The target was large ribosomal subunit protein uL24 from Synechococcus sp.

Target sequence: MATASPTRTKMRIRKGDTVQVIAGKDKGKTGEVLRTLPWENRVVVQGVNLRTRHVKPAQEGESGRIVTEEASLHASNVMVYSTDKKVASRVEIVVDKDGNKKRKLKKTGELLD

Starting minibinder sequence: SMERILERVVEEIRRDLGIEKVYFDDEIFYARVPEEQADEALRYMRERYGVEYPAEALFDYPDDTDEPYYVFMYKAEELAREARRRLRQ

Backbone model:
Amino acid sequence: MATASPTRTKMRIRKGDTVQVIAGKDKGKTGEVLRTLPWENRVVVQGVNLRTRHVKPAQEGESGRIVTEEASLHASNVMVYSTDKKVASRVEIVVDKDGNKKRKLKKTGELLD
Amino acid sequence: SMERILERVVEEIRRDLGIEKVYFDDEIFYARVPEEQADEALRYMRERYGVEYPAEALFDYPDDTDEPYYVFMYKAEELAREARRRLRQ
């Protein structure tokens, strides 16, 4: 029986956010979120978790290519980063005066949307 | 309905390819596919449902997983429309 998975994470981190890595081998690095993987609860961050792989040759007789790309991180290993205040902060959801949900940095009070 | 069509697509992919991490909502149809099955999965989608390419594809091999994988994301409405056409016979 196939249904939409209830495990899709409602992520508070979005493409375009600046985040800081708070755990793991890249702890302390900051970068822009290039994409999110909600069903994996993971994010891909510019300049973080770089991995090298061979790409199969596109044409016969050609050697493959070496590509270095960002691999994903579990979202629990990053936090949204305020470049103005130079601090990582958790995100909370607030409702503005028009009834729209916005993301707010708990530590700084900055609205992200 | 789009939901009914996509539930059928999920069931068929899981049954035919053995790929378990297949999900959707009203915007995205999402599949996580082991690297070694990526070409097979793309061919399956093209041949069975008529969708030539996903809207987005990502290769991933984070150091906390056992094996490399692809994530393929199709636009849910487009996949449902194309699948409905093909599954009518």
């Amino acid at each position: 029986m196939a249904t939409a998975s209830p495990t899709r994470t409602k992520m508070r981190i979005r493409k375009g956010d600046t985040v800081q890595v708070i755990a793991g081998k890249d702890k302390g690095k900051t970068g822009e979120v290039l994409r999110t993987l909600p069903w994996e609860n993971r994010v891909v961050v510019q300049g973080v978790n770089l991995r090298t792989r061979h790409v199969k040759p596109a044409q016969e007789g050609e050697s493959g290519r070496i590509v270095t790309e960002e691999a994903s991180l579990h979202a629990s290993n990053v936090m949204v980063y305020s470049t103005d205040k130079k601090v990582a902060s958790r995100v909370e959801i607030v409702v503005d005066k028009d009834g729209n949900k916005k993301r707010k940095l708990k530590k700084t009070g900055e609205l992200l949307d | 309905s789009m939901e009914r069509i996509l539930e059928r697509v999920v069931e068929e992919i899981r049954r035919d390819l053995g790929i378990e991490k297949v999900y959707f909502d009203d915007e995205i149809f999402y599949a996580r596919v082991p690297e070694e099955q990526a070409d097979e999965a793309l061919r399956y989608m093209r041949e069975r449902y008529g969708v030539e390419y996903p809207a987005e594809a990502l290769f991933d091999y984070p150091d906390d997983t056992d094996e490399p994988y692809y994530v393929f994301m199709y636009k849910a409405e487009e996949l449902a429309r194309e699948a409905r056409r093909r599954l009518r016979q």

All structures and binding outcomes described here were computed, not measured.

## Trial 1: E11K/D60P/Y69L

In the starting binder, the first template, strand residue D60 hydrogen-bonded to target S72. E11 grazed target A2, and Y69 grazed target L37, R42 and S72. With E11K/D60P/Y69L in place, the binder was predicted to bind worse. No reliable pose emerged. Proline lacks aspartate's hydrogen-bonding groups and can distort a strand, making D60P a plausible cause.

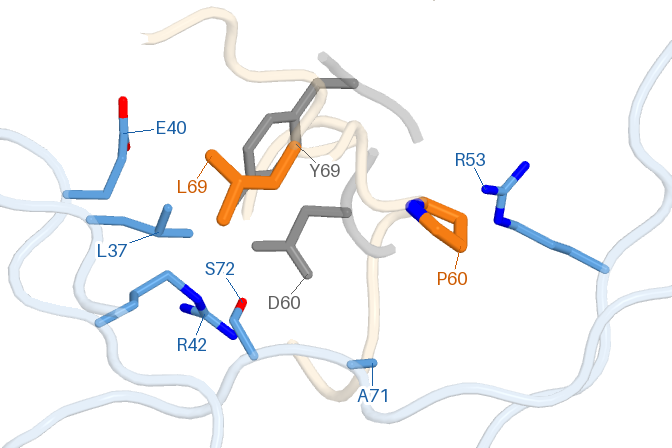
D60P/Y69L near target L37, R42 and S72, with old side chains gray, new ones orange and target residues blue. Throughout, dashed lines are the polar contacts of just the one model drawn; the description keeps to bonds found in a majority of the models.

## Trial 2: E11Y/R14A/D63E

Binder E11 grazed target A2, R14 had no stable partner, and loop residue D63 formed a salt bridge with target K25. Once E11Y/R14A/D63E was made, the predicted interaction was roughly preserved, and the template stayed. Y11 and A14 made no lasting contact, while E63 packed against target K25. Binder E27 gained a bridge to target R8 as K21 lost its bridge to target E40, so gains may have offset losses.

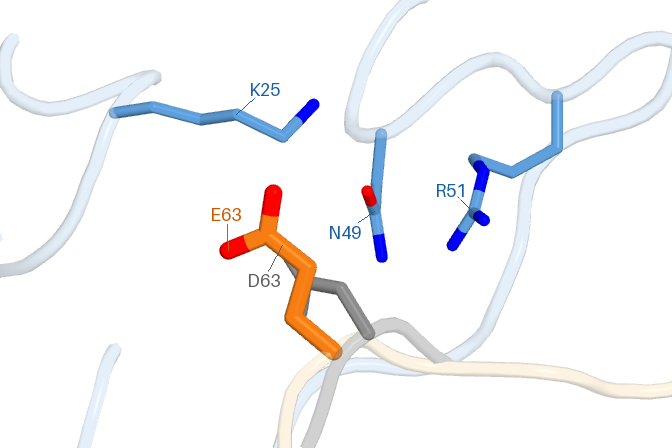
D63E near target K25, N49 and R51.

## Trial 3: L58I/F59Y

On the binder's third strand, L58 lay against target R35 and L37, and F59 against target R53. Introduced together, L58I/F59Y was a predicted improvement and became the template.

Both residues kept their partners. Elsewhere, binder Y23 gained packing with target P6, E27 a bridge to target R8, and P62 a backbone hydrogen bond to target N49, although some contacts with target E40 and R35 disappeared. Isoleucine favors strands and tyrosine adds a polar hydroxyl beside arginine, so either might have helped.

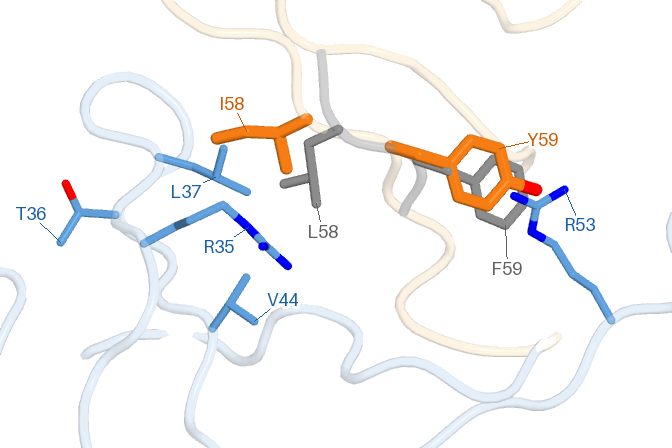
L58I/F59Y near target R35, L37 and R53.

## Trial 4: Y23M/I28A/Y59E

Binder Y23 and I28 both rested against target W39, with Y23 also meeting target P6; Y59 lay against target R53. The Y23M/I28A/Y59E variant was predicted to associate far less readily than the template. It could not be placed reliably. Removing aromatic rings and shortening isoleucine probably stripped packing from separate parts of the interface.

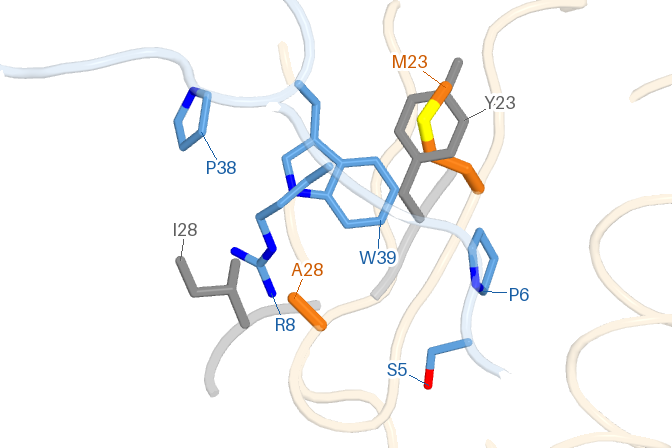
Y23M/I28A near target P6 and W39.

## Trial 5: D25I/E27D/V71I

The binder's loop acids D25 and E27 paired with target R8. D25 also contacted target W39, and V71 met target L37. With the template as the baseline, D25I/E27D/V71I sharply lowered predicted affinity. The pose was uncertain, but removing one acid and shortening the other may have loosened the hold on target R8.

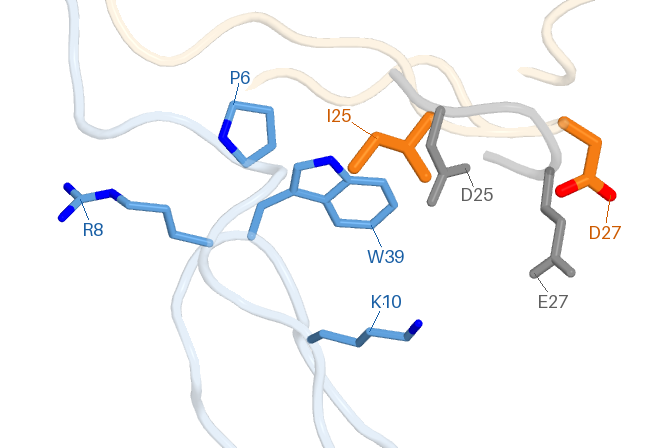
D25I/E27D near target R8, K10 and W39.

## Trial 6: E56S/D64A/M73F

Binder D64 formed a salt bridge with target R51, whereas E56 only brushed target R35, and M73 target T36 and P38. Predicted binding with E56S/D64A/M73F worsened. S56 had no stable partner, F73 brushed target T36 and L37, and A64 scarcely reached target R51. Losing acids near arginines, particularly the bridging one, was a likely cost.

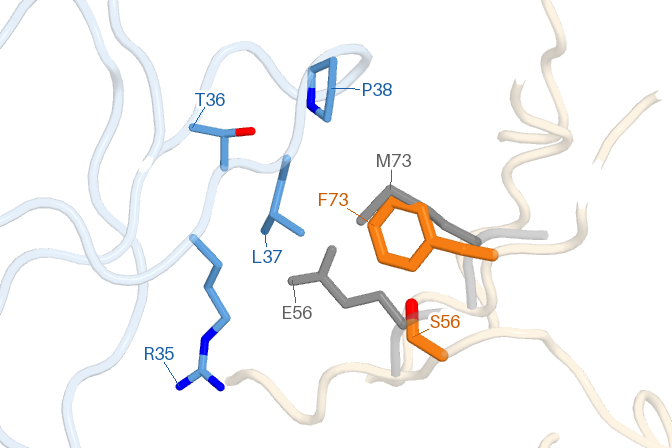
E56S/M73F near target R35, T36, L37 and P38.

## Trial 7: I28M/D64E

Binder I28 sat against target W39, and D64 paired with target R51. With I28M/D64E in place, the binder was expected to bind worse. No dependable pose was found. The edits preserved hydrophobicity and charge respectively, suggesting that shape or length mattered at one or both sites.

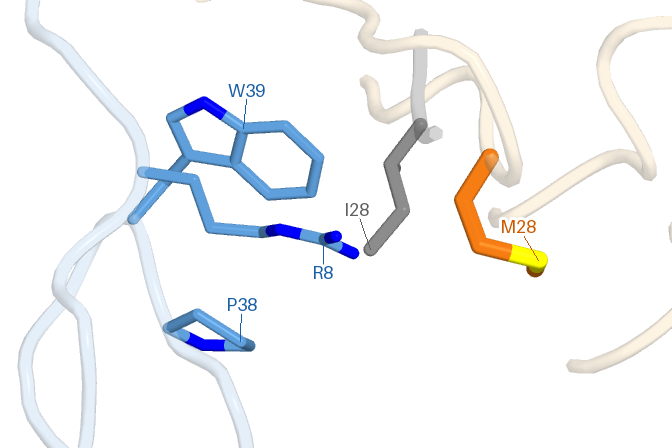
I28M near target R8, P38 and W39.

## Trial 8: V22L/Y23K

On the binder's first strand, V22 skimmed target S5, and Y23 packed against target P6 and W39. Once V22L/Y23K was made, the predicted interaction was severely undermined. The binder's placement became uncertain. A flexible, charged lysine was probably a poor substitute for a flat ring against proline and tryptophan, though V22L may have contributed.

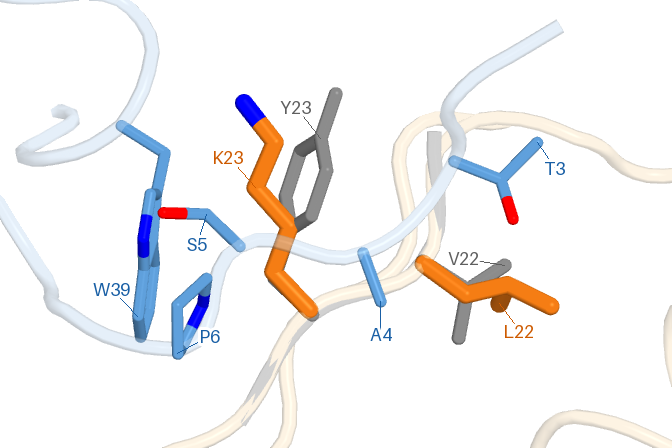
V22L/Y23K near target S5, P6 and W39.

## Trial 9: F24T/V71M

Binder F24 made a backbone hydrogen bond to target S5, and V71 rested against target L37. Introduced into the template, F24T/V71M was a large setback for predicted binding. No trustworthy pose showed why. A backbone bond does not require phenylalanine, so altered packing at either position seemed a likelier explanation.

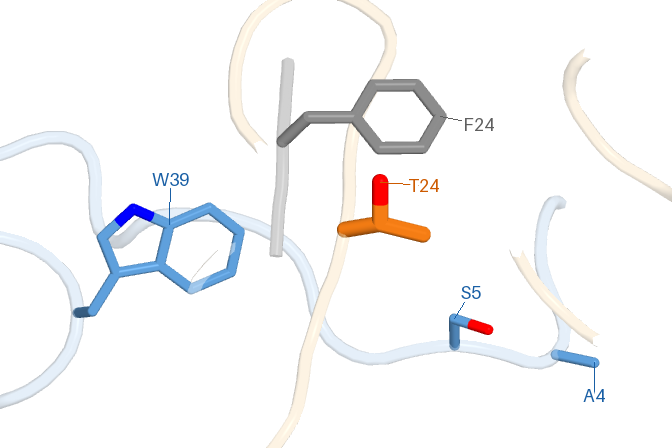
F24T near target A4, S5 and W39.

## Trial 10: A57Y/I58F/Y59R

Binder A57 had no regular partner, I58 contacted target R35 and L37, and Y59 contacted target R53. The A57Y/I58F/Y59R variant was predicted to associate about as readily as the template, which was retained. Y57 remained unengaged, and F58 kept the same partners. R59 bridged to target E69 but lay against the positive target R53, so attraction and repulsion may have cancelled.

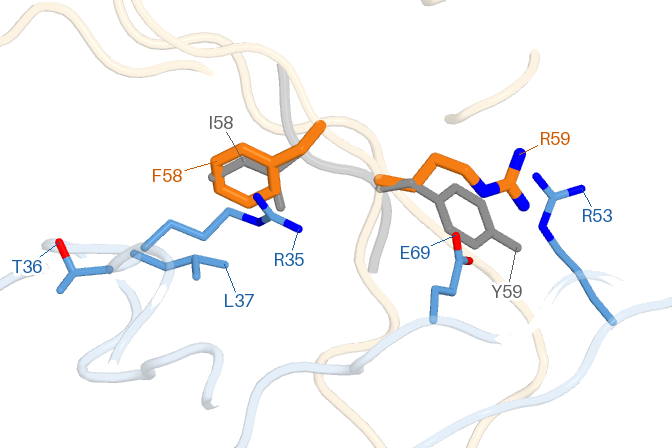
I58F/Y59R near target R35, L37, R53 and E69.

## Trial 11: E27Y/D64A

Binder E27 and D64 formed salt bridges with target R8 and R51, respectively. Relative to the template, E27Y/D64A lowered predicted affinity. Y27 made no lasting contact, and A64 only grazed target R51. As in trial 6, the penalty plausibly came from withdrawing negative charge from a basic surface.

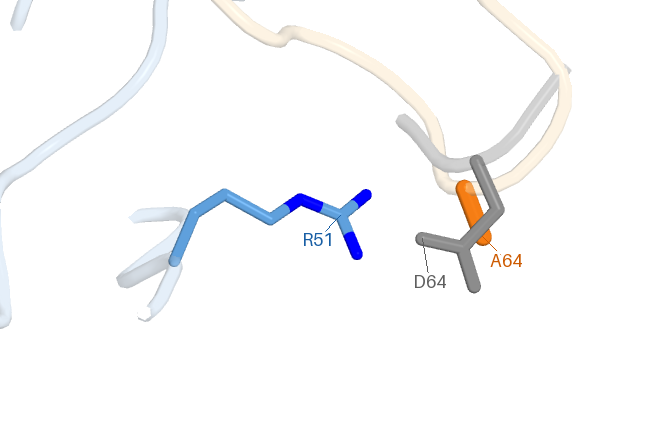
D64A near target R51.

## Trial 12: D25Y/E27M/P62A

Binder D25 and E27 paired with target R8, and D25 also met target W39. P62 packed against target R42 and made a backbone hydrogen bond to target N49. Predicted binding with D25Y/E27M/P62A worsened greatly. The pose was unresolved, but leaving target R8 without these acidic partners was a likely contributor.

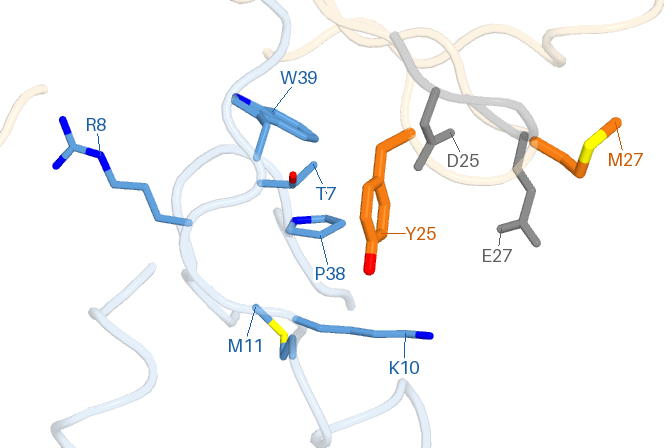
D25Y/E27M near target R8, K10 and W39.

## Trial 13: Y23V/F24H/I58K

Binder Y23 lay against target P6 and W39, F24 bonded through its backbone to target S5, and I58 met target R35 and L37. With Y23V/F24H/I58K in place, the binder was predicted to bind far worse. No convincing pose remained. Losing the tyrosine ring and placing lysine beside target R35 could each have hurt.

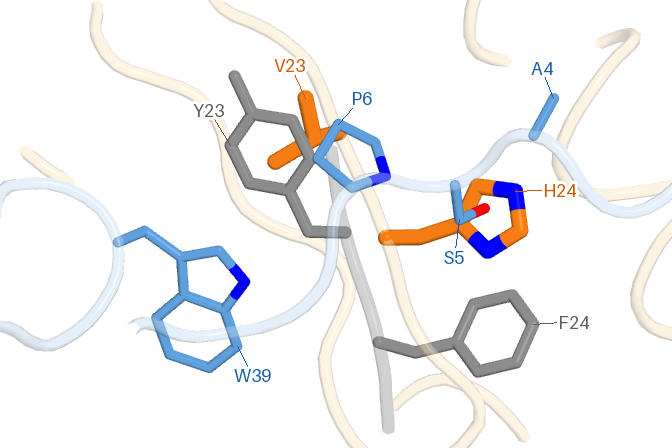
Y23V/F24H near target S5, P6 and W39.

## Trial 14: P62N/D63K/D64Y

Binder P62 contacted target R42 and N49, while D63 brushed target R51 and D64 bridged to it. Once P62N/D63K/D64Y was made, the predicted interaction was strengthened, and this variant became the template.

The new residues' contacts did not explain the gain: N62 and Y64 had no stable partners, and K63 merely grazed target R42. However, binder D66 took over the bridge to target R51, and Y61 exchanged its backbone bond for packing against target R51 and A71. This rearrangement may explain why losing D64 was tolerated here, unlike in earlier trials.

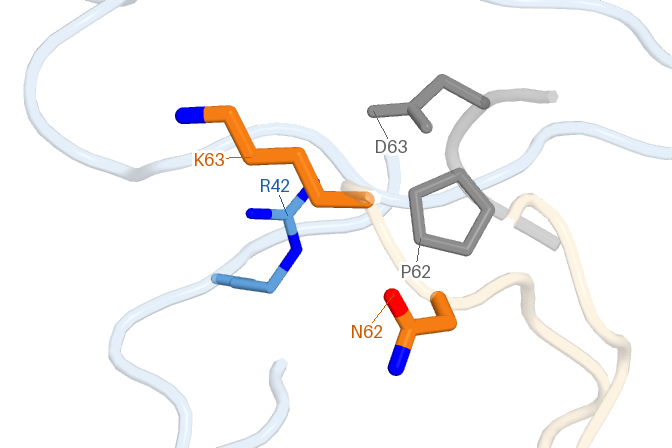
P62N/D63K near target R42, with the old binder laid onto the new pose.

## Trial 15: R32Y/K63D/M73L

Binder R32 bridged to target E40, K63 grazed target R42, and M73 brushed target T36 and P38. Introduced into the template, R32Y/K63D/M73L improved predicted binding and was carried forward.

The pose shifted. Y32 packed against target E40, which now paired with binder K21. The restored D63 bridged to target R42, L73 packed against target R35, and I58 reached target V44. Losses included F24's bond to target S5 and E27's bridge to target R8. Complementary charge and new packing probably outweighed them, though no edit was tested alone.

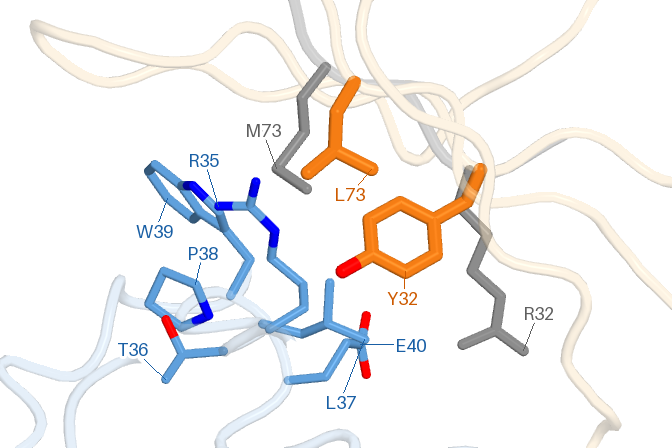
R32Y/M73L near target R35, L37 and E40.

## Trial 16: I28D/E52R/A55Y

Binder I28 now only skimmed target R35, and E52 and A55 had no steady partners. The I28D/E52R/A55Y variant was predicted to associate about as readily as the template and was not adopted. D28 formed a salt bridge and Y55 a hydrogen bond with target R35, while R52 stayed unengaged. Lost packing between binder I58 and target V44 may have offset these gains.

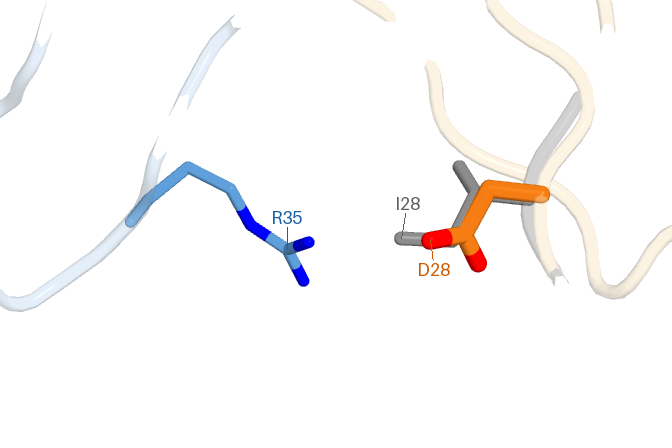
I28D near target R35.

## The resulting design

The best design came from trial 15. It carried R32Y/L58I/F59Y/P62N/D64Y/M73L, had a confidently modelled interface, and was predicted to bind far better than the starting binder.

Final sequence: SMERILERVVEEIRRDLGIEKVYFDDEIFYAYVPEEQADEALRYMRERYGVEYPAEAIYDYNDYTDEPYYVFLYKAEELAREARRRLRQ

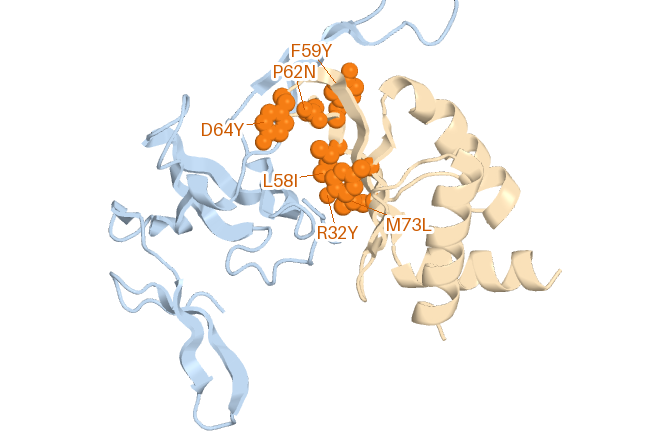
The final complex, with the target pale blue, the binder pale orange and side chains that differ from the start as orange spheres.

The predictions favored aromatic binder residues at Y23 and Y30 against target W39, a hydrophobic side chain at 58 against target L37 and V44, and tyrosines at 59 and 61 along target R53 and R51. Binder Y32 and L73 added packing, and D60 supplied hydrogen bonding to target S72. Acids at binder positions 25, 56, 63 and 66 matched target R8, R35, R42 and R51, respectively, while binder K21 matched target E40.

Although grouped edits left individual causes uncertain, the predictions argued against removing the binder's ring at 23 or acid at 25, enlarging V71, placing lysine at 58 or proline at 60, and taking away target R51's acidic partner without a replacement.